Engineer: What stands out on this target is an exposed tyrosine on a helix, which the antibody's light chain closes around. The target is a CopG family transcriptional regulator from the Terrabacteria group, and the binder is an antibody Fv.
Target sequence: MTKRTEPSILQNFDTEIAELIAKNRGISIMDALRIFLASKTHEMLENDEMKLWYFSPLAVFDMWENEEATGDPGNSLYLRGDEIE
Starting design, heavy chain then light chain: VH: QVQLPESGPRLVKPSETLSLTCSVSGESINGRYASWTWIRQHPGKGLEWIGNINYIESAYYSPSLKTRLTISIDTSKNQFYLRLNSATAADTAVYYCARVGLLPAKKGGRFDAMDVWGQGTTVTVSS VL: DIVMTQSPLSLPVTPGEPASISCRSSQSLDDGGGNYLLDWYLQKPGQSPQLLIYLASNRFSGVPDRFSGSGSGTYFTLKISRVEAEDVGVYYCMQTLFGLPTFGQGTKVEIK

Predicted complex (target, then binder):
Amino acid sequence: MTKRTEPSILQNFDTEIAELIAKNRGISIMDALRIFLASKTHEMLENDEMKLWYFSPLAVFDMWENEEATGDPGNSLYLRGDEIE
Amino acid sequence: QVQLPESGPRLVKPSETLSLTCSVSGESINGRYASWTWIRQHPGKGLEWIGNINYIESAYYSPSLKTRLTISIDTSKNQFYLRLNSATAADTAVYYCARVGLLPAKKGGRFDAMDVWGQGTTVTVSS
Amino acid sequence: DIVMTQSPLSLPVTPGEPASISCRSSQSLDDGGGNYLLDWYLQKPGQSPQLLIYLASNRFSGVPDRFSGSGSGTYFTLKISRVEAEDVGVYYCMQTLFGLPTFGQGTKVEIK
């Protein structure tokens, strides 16, 4: 049974990420929020088992930017599992 | 070599605005994978995180200072700034700027850490 | 706020001997992937802080291998296998959960 991330934590991240998207894309915060809530990145954030809420809002925003660019939030440098060295 | 010298007035009168500049050299301040932080240290005390600003100019602030604090960036000068309004004696501290860089983890991925620090500048708030 | 508690607050050491500093957090720092969001800094006398260890156990570039970090969950340790005179200063742990860092109160290491 997948545990949902705590609602107060999600609300903080939803607000912060929507502000980053709105500023980065030059769109309203309401449009940015709709885009983010529909994203795979948000779905991952909602899954408490993944603990993405341990990251900063900027790191989660990078995951979303990678989703938009490539279709896969896992291409973010914060998440890539490749050997770094 | 990334260097982060802080500058600004060393003496600030109570109720006035404390204003500091961090000049970044050796790296562009508008890079996607770095962010820029202010930290302070009160006399004889430990470190206190103040706030951070990123390449898209979104700032995050310590809750205790948020109502008085503005952090801003000027990419053309490669500088970022601290403004703390309504200064009191309690704001007397050494102020550091720091780079938050992206460091590799052994298990994969990369994580933020304050990997470069300025030398610090002492600000006294006194009549 | 996540409270970080260091022990001891003062640690007199003899050069050549090992030293150990602990740090306890008010909540787990486990990121779900086996990483612990805890960093260690050293502030030598008259200097700015410098990064020693990140993610509990990763030694930052240029840090001597006599420094090691370990721990999990809410309890973390920094060890110096053989203390040298240049290792004196104040050591801080710091958590980075949610992008809102908080520091421990510091451990002052000084020569006996």
């Amino acid at each position: 049974m997948t545990k949902r991330t705590e609602p107060s934590i999600l609300q903080n991240f939803d607000t912060e990420i929507a502000e980053l998207i709105a500023k980065n894309r030059g769109i309203s915060i309401m449009d940015a929020l709709r885009i983010f809530l529909a994203s795979k990145t948000h779905e991952m954030l909602e899954n408490d088992e993944m603990k993405l809420w341990y990251f900063s809002p900027l790191a989660v925003f990078d995951m979303w930017e990678n989703e938009e660019a490539t279709g896969d939030p896992g291409n973010s440098l914060y998440l890539r599992g490749d050997e770094i060295e | 070599q990334v260097q982060l010298p802080e500058s600004g007035p060393r003496l600030v009168k109570p109720s006035e605005t404390l204003s500091l500049t961090c000049s970044v050299s050796g790296e562009s301040i508008n890079g996607r994978y770095a962010s820029w932080t202010w930290i302070r240290q009160h006399p004889g005390k430990g470190l206190e995180w103040i706030g951070n600003i990123n390449y898209i100019e979104s700032a995050y602030y310590s809750p205790s200072l948020k109502t008085r604090l503005t952090i801003s960036i000027d990419t053309s000068k490669n500088q970022f700034y601290l403004r703390l309004n309504s200064a009191t004696a309690a704001d007397t501290a050494v102020y550091y700027c720091a780079r938050v860089g992206l460091l590799p983890a052994k298990k994969g991925g990369r994580f933020d850490a304050m990997d470069v620090w300025g030398q610090g500048t002492t600000v006294t708030v006194s009549s | 706020d996540i409270v970080m508690t260091q022990s001891p607050l003062s640690l007199p050491v003899t050069p050549g001997e090992p030293a150990s500093i602990s740090c306890r957090s008010s909540q787990s720092l486990d990121d779900g992937g086996g990483n612990y969001l805890l960093d260690w800094y050293l502030q030598k006398p008259g200097q700015s802080p410098q990064l020693l260890i990140y993610l509990a156990s990763n030694r930052f570039s240029g840090v001597p291998d006599r420094f090691s970090g370990s721990g999990s969950g809410t309890y973390f340790t920094l060890k110096i296998s053989r203390v040298e005179a240049e290792d004196v200063g104040v050591y801080y742990c710091m958590q980075t959960l949610f992008g809102l860092p908080t520091f421990g109160q510091g451990t002052k290491v000084e020569i006996k």

Analyst: That residue is target Tyr54. Numbering runs straight along each chain, not by an antibody scheme. Light-chain Ser28, Asp30, Asp31, Leu37, Leu97 and Phe98 all meet Tyr54, while the heavy chain covers Leu20, Asn24, Leu58, Phe61 and the Leu77 to Arg80 loop. All structures and rankings here are computed; no experiment backs them.

Engineer: Take heavy-chain Asn54 to His, in CDR-H2. How does it fare against the starting design?

Analyst: Predicted affinity falls, so the starting design stays the best design so far. Asn54 rests against target Leu58, whereas His54 has no reliably predicted position. Perhaps the larger ring fits poorly beside that leucine.

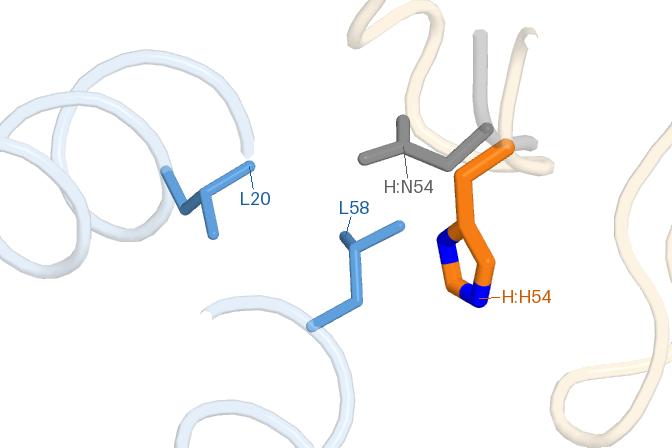
Heavy-chain Asn54 to His near target Leu20 and Leu58, with the old side chain gray, the new one orange and target residues blue. Dashes in these pictures mark polar contacts in a single prediction; the text follows the consensus of the predictions, so the two can differ.

Engineer: Next, light-chain Ser28 to Ala, in CDR-L1 beside Tyr54?

Analyst: It scores level with the best design so far, which is kept. The backbone of Ser28 hydrogen-bonds to target Tyr54; Ala28 makes only slight contact there. Since the prediction hardly moves, neither the serine hydroxyl nor that bond seems to carry much weight.

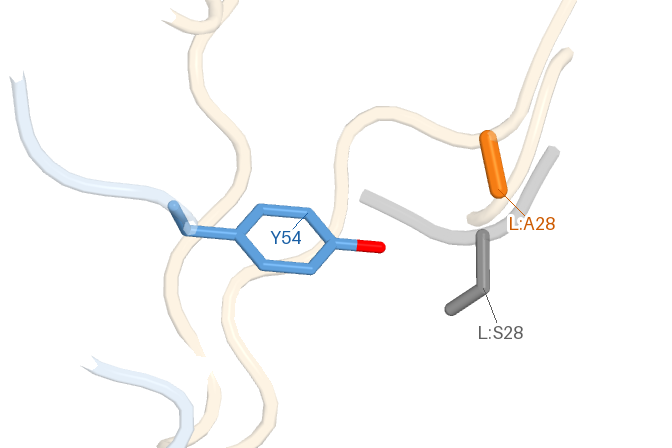
Light-chain Ser28 to Ala beside target Tyr54.

Engineer: What about two changes together: heavy-chain Asn54 to His again, plus heavy-chain Arg110 to His in CDR-H3?

Analyst: This double mutant is a poorer predicted binder and is dropped. Asn54 loses its place against Leu58, as before. Arg110 pairs backbone to backbone with target Leu77 and lies against Leu77 and Ile84; His110 has no dependable placement here. Asn54 to His also lowers the prediction alone, so the share owed to position 110 is unclear.

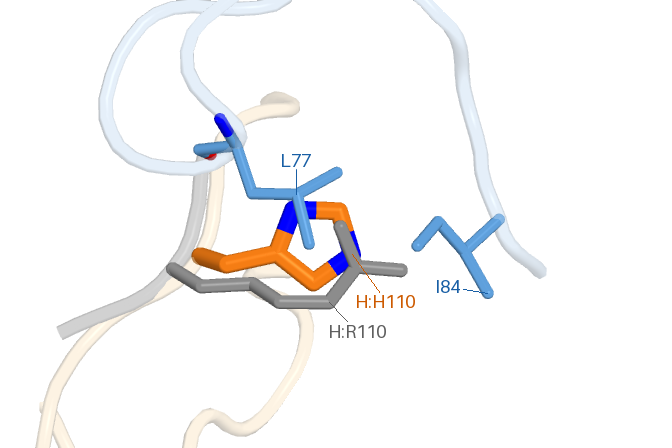
Heavy-chain Arg110 to His near target Leu77 and Ile84.

Engineer: And light-chain Phe98 to Met, in CDR-L3?

Analyst: Predicted affinity rises, and this mutant becomes the best design so far. Phe98 packs against target Trp53 and shares a backbone-to-backbone hydrogen bond with Tyr54. Met98 keeps both and also reaches Phe13. A likely reason is that a flexible, nonpolar side chain can lie against both aromatic residues. Elsewhere, heavy-chain Ile56 gains contact with Lys23, and Arg110 loses Ile84.

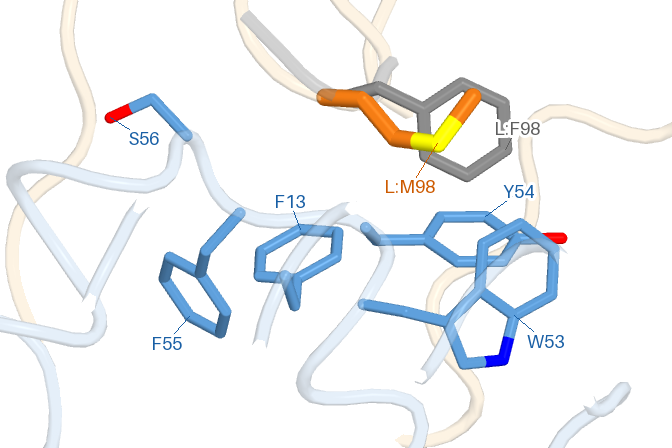
Light-chain Phe98 to Met among target Phe13, Trp53, Tyr54, Phe55 and Ser56.

Engineer: Back to light-chain Ser28, this time to Ile?

Analyst: No real difference is predicted, so the Met98 design remains the best. Ile28 keeps the backbone hydrogen bond to target Tyr54. That bond doesn't use the side chain, which may be why swapping a small polar group for a larger greasy one matters so little.

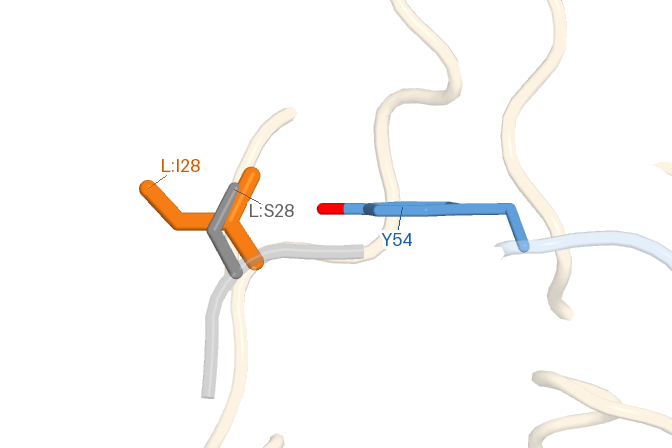
Light-chain Ser28 to Ile beside target Tyr54.

Engineer: Now heavy-chain Arg110 to His by itself, with Asn54 left alone?

Analyst: It scores above the best design so far and replaces it. His110 keeps the backbone pairing with target Leu77, adds a side-chain hydrogen bond to the Leu77 backbone, and packs against Leu77 and Ile84. Histidine is both polar and flat, which plausibly suits this mixed surface. The gain comes despite the loss of a hydrogen bond from heavy-chain Tyr33 to Asp62.

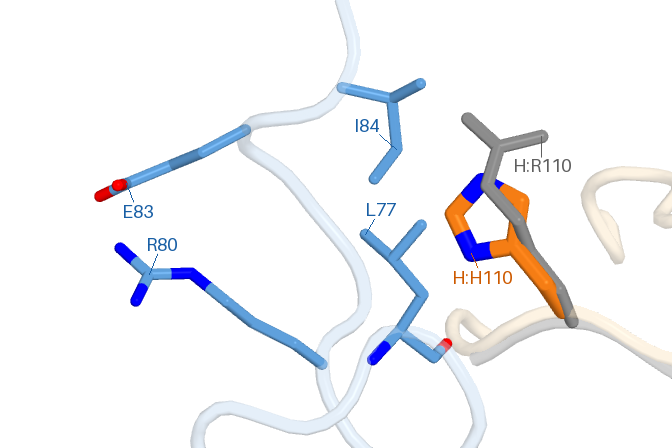
Heavy-chain Arg110 to His near target Leu77, Arg80, Glu83 and Ile84.

Engineer: Two CDR-L1 changes together: light-chain Asp31 to Gln and Gly33 to Ile?

Analyst: Predicted affinity increases by a wide margin, and both changes are carried forward. Asp31 only grazes target Met50, Lys51 and Tyr54. Gln31 hydrogen-bonds through its side chain to the backbones of Met50 and Lys51, and packs against Tyr54 and Phe55. Position 33 has no steady target contact before or after. The new contacts point to the neutral, longer glutamine, but without the single changes, Ile33's part can't be ruled out.

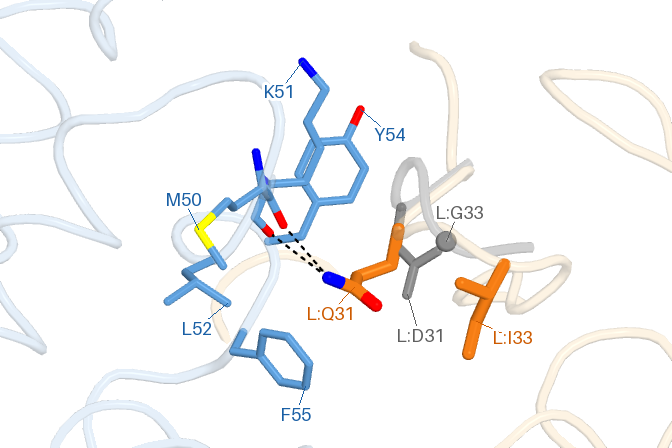
Light-chain Asp31 to Gln and Gly33 to Ile near target Met50, Lys51, Leu52, Tyr54 and Phe55.

Engineer: Heavy-chain Pro104 to Glu, in CDR-H3?

Analyst: The mutant ranks about even, so the best design so far is unchanged. Pro104 has no steady contact with the target, and Glu104 merely brushes Gly81 and Asp82. An acidic side chain has little to gain near an aspartate, which fits the flat result.

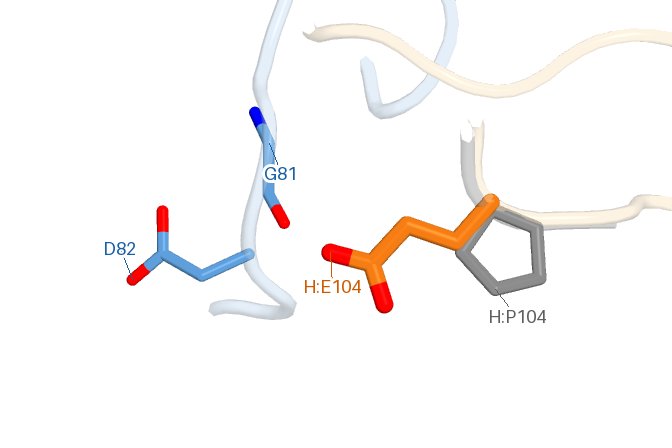
Heavy-chain Pro104 to Glu near target Gly81 and Asp82.

Engineer: In CDR-L3, light-chain Met98 to Phe together with Gly99 to Asn?

Analyst: This pair is expected to hurt, and it isn't kept. Met98 gives up Phe13, Trp53 and the backbone bond to Tyr54, and Phe98 sits against Ile9 instead. Asn99 packs against Pro57, where Gly99 had only light contact with Ser56. Both Gln31 hydrogen bonds vanish too. The losses are broad, but the pair alone doesn't show which change causes them.

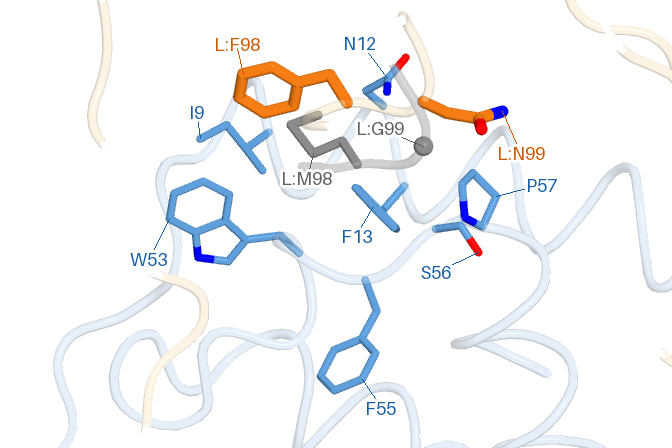
Light-chain Met98 to Phe and Gly99 to Asn near target Ile9, Asn12, Phe13, Trp53, Phe55, Ser56 and Pro57.

Engineer: Light-chain Asn35 to Tyr, in CDR-L1, with Gly99 to Asn?

Analyst: It scores far below the best design so far, which stands. Position 35 has no steady target contact with either residue, while Asn99 packs against target Ser56 and Pro57. Contact is gained, not lost, so the contacts don't explain the drop.

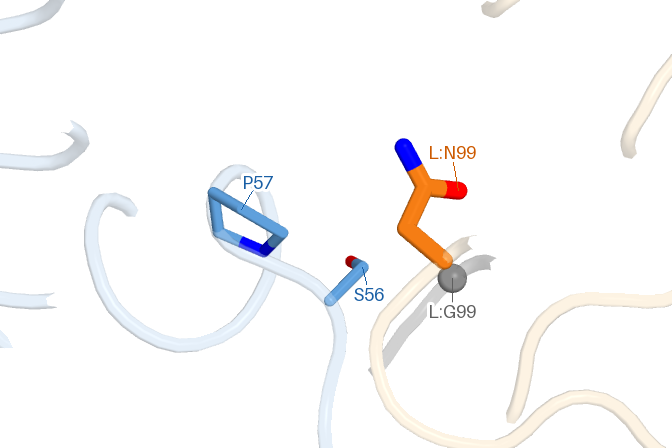
Light-chain Gly99 to Asn near target Ser56 and Pro57, from the mutant that also carries Asn35 to Tyr.

Engineer: Heavy-chain Gly109 to Trp, next to His110?

Analyst: Predicted affinity drops sharply, and Gly109 stays. Its backbone pairs with that of target Arg80; Trp109 pairs with Leu77 instead and packs against Leu77 and Ile84. Probably so large a side chain can't be housed here without shifting the loop.

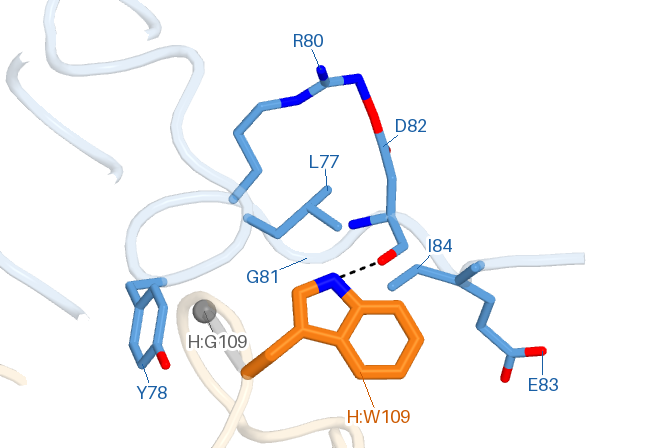
Heavy-chain Gly109 to Trp near target Leu77, Tyr78, Arg80, Gly81, Asp82, Glu83 and Ile84.

Engineer: Light-chain Gly99 to Asn with nothing else?

Analyst: Alone, it is a much poorer predicted binder, and glycine is retained. Asn99 packs against target Ser56, which Gly99 only skims. So this change is enough for a large predicted loss, although no listed contact disappears. Added bulk in a close-fitting spot is one possible reason.

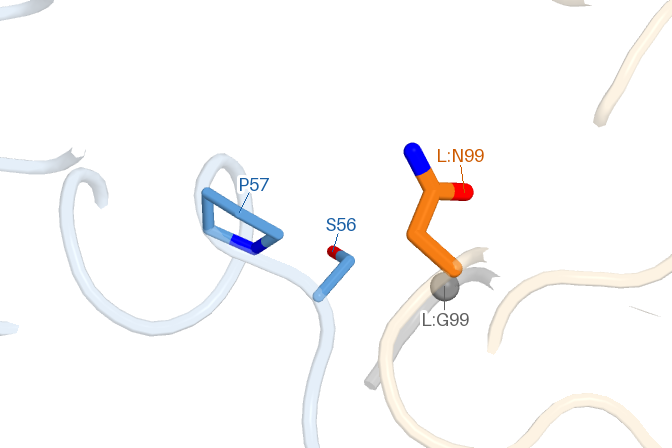
Light-chain Gly99 to Asn near target Ser56 and Pro57.

Engineer: Light-chain Leu37 to Pro, in CDR-L1, along with Gly99 to Asn?

Analyst: Predicted affinity again falls steeply, and neither change is adopted. Leu37 packs against target Tyr54; Pro37 has no steady contact. Asn99 touches Ser56 and Pro57. Also gone are heavy-chain Phe111 against Phe55, the Ser28 bond to Tyr54 and the Gln31 bond to Met50. Because Asn99 alone costs a great deal, the effect of Pro37 can't be sized.

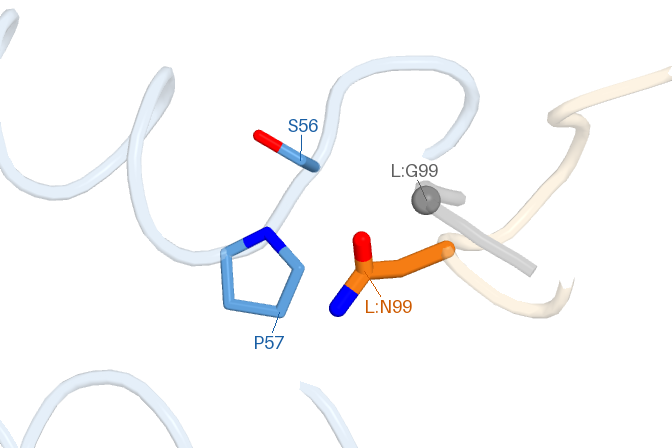
Light-chain Gly99 to Asn near target Ser56 and Pro57, from the mutant that also carries Leu37 to Pro.

Engineer: Light-chain Met98 to Phe, this time without Asn99?

Analyst: It ranks far below the best design so far, so Met98 stays. Phe98 packs against target Trp53 and Tyr54 and keeps the backbone bond, but loses Phe13. The Gly109 pairing with Arg80 and the Gln31 bond to Lys51 go as well. The stiffer aromatic ring seems a worse match than methionine, in line with the earlier swap.

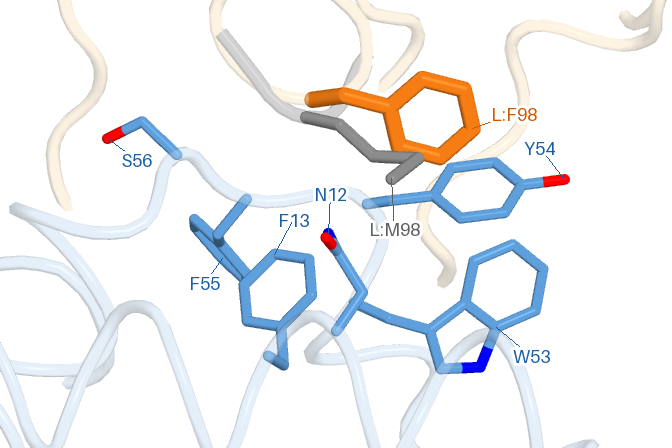
Light-chain Met98 to Phe near target Asn12, Phe13, Trp53, Tyr54, Phe55 and Ser56.

Engineer: And heavy-chain His110 to Pro?

Analyst: This is expected to hurt badly, and His110 is kept. Pro110 still packs against target Leu77 and Ile84 but has neither hydrogen bond to Leu77. Gly109 also loses Arg80, and Gln31 loses Lys51. Proline's side chain has no polar group to replace histidine's, which likely contributes.

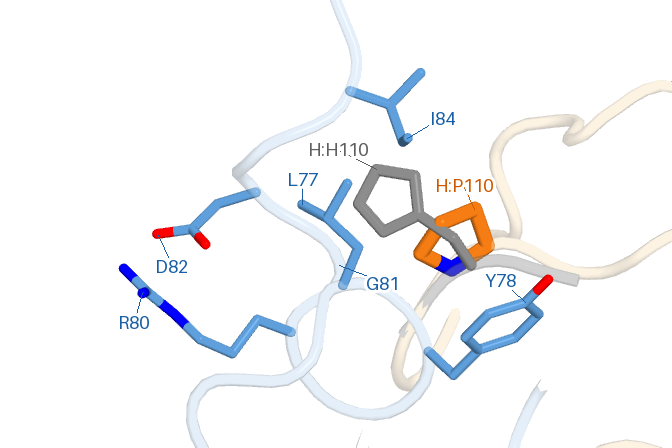
Heavy-chain His110 to Pro near target Leu77, Tyr78, Arg80, Gly81, Asp82 and Ile84.

Engineer: Which design stands at the end?

Analyst: The one with light-chain Gln31, Ile33 and Met98 and heavy-chain His110. It is predicted to bind far better than the starting design.
Final design, heavy chain then light chain: VH: QVQLPESGPRLVKPSETLSLTCSVSGESINGRYASWTWIRQHPGKGLEWIGNINYIESAYYSPSLKTRLTISIDTSKNQFYLRLNSATAADTAVYYCARVGLLPAKKGGHFDAMDVWGQGTTVTVSS VL: DIVMTQSPLSLPVTPGEPASISCRSSQSLDQGIGNYLLDWYLQKPGQSPQLLIYLASNRFSGVPDRFSGSGSGTYFTLKISRVEAEDVGVYYCMQTLMGLPTFGQGTKVEIK

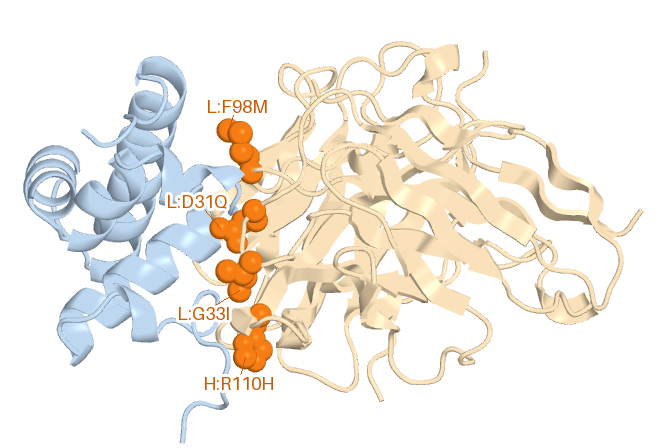
The whole final complex, target pale blue and binder pale orange, with side chains that differ from the start as orange spheres.

Engineer: So what does this target want from a binder?

Analyst: Around target Tyr54, the predictions favor methionine at light-chain 98, nonpolar and able to reach Phe13 and Trp53; phenylalanine ranks lower each time. At light-chain 31 they favor a neutral side chain that can hydrogen-bond to the Met50 and Lys51 backbones, with the caveat that Gln31 arrived with Ile33. Light-chain 99 should stay glycine, while light-chain 28 tolerates alanine or isoleucine.

On the Leu77 to Arg80 loop, heavy-chain 110 wants a side chain that both packs and hydrogen-bonds, as histidine does; avoid proline there, and tryptophan at Gly109. Keep heavy-chain Asn54 rather than histidine against Leu58. Heavy-chain Arg32, which forms salt bridges with Asp62 and Glu65, and Ile56, set among Leu20, Lys23, Asn24 and Phe61, look well matched by charge and greasiness, but no change tests them.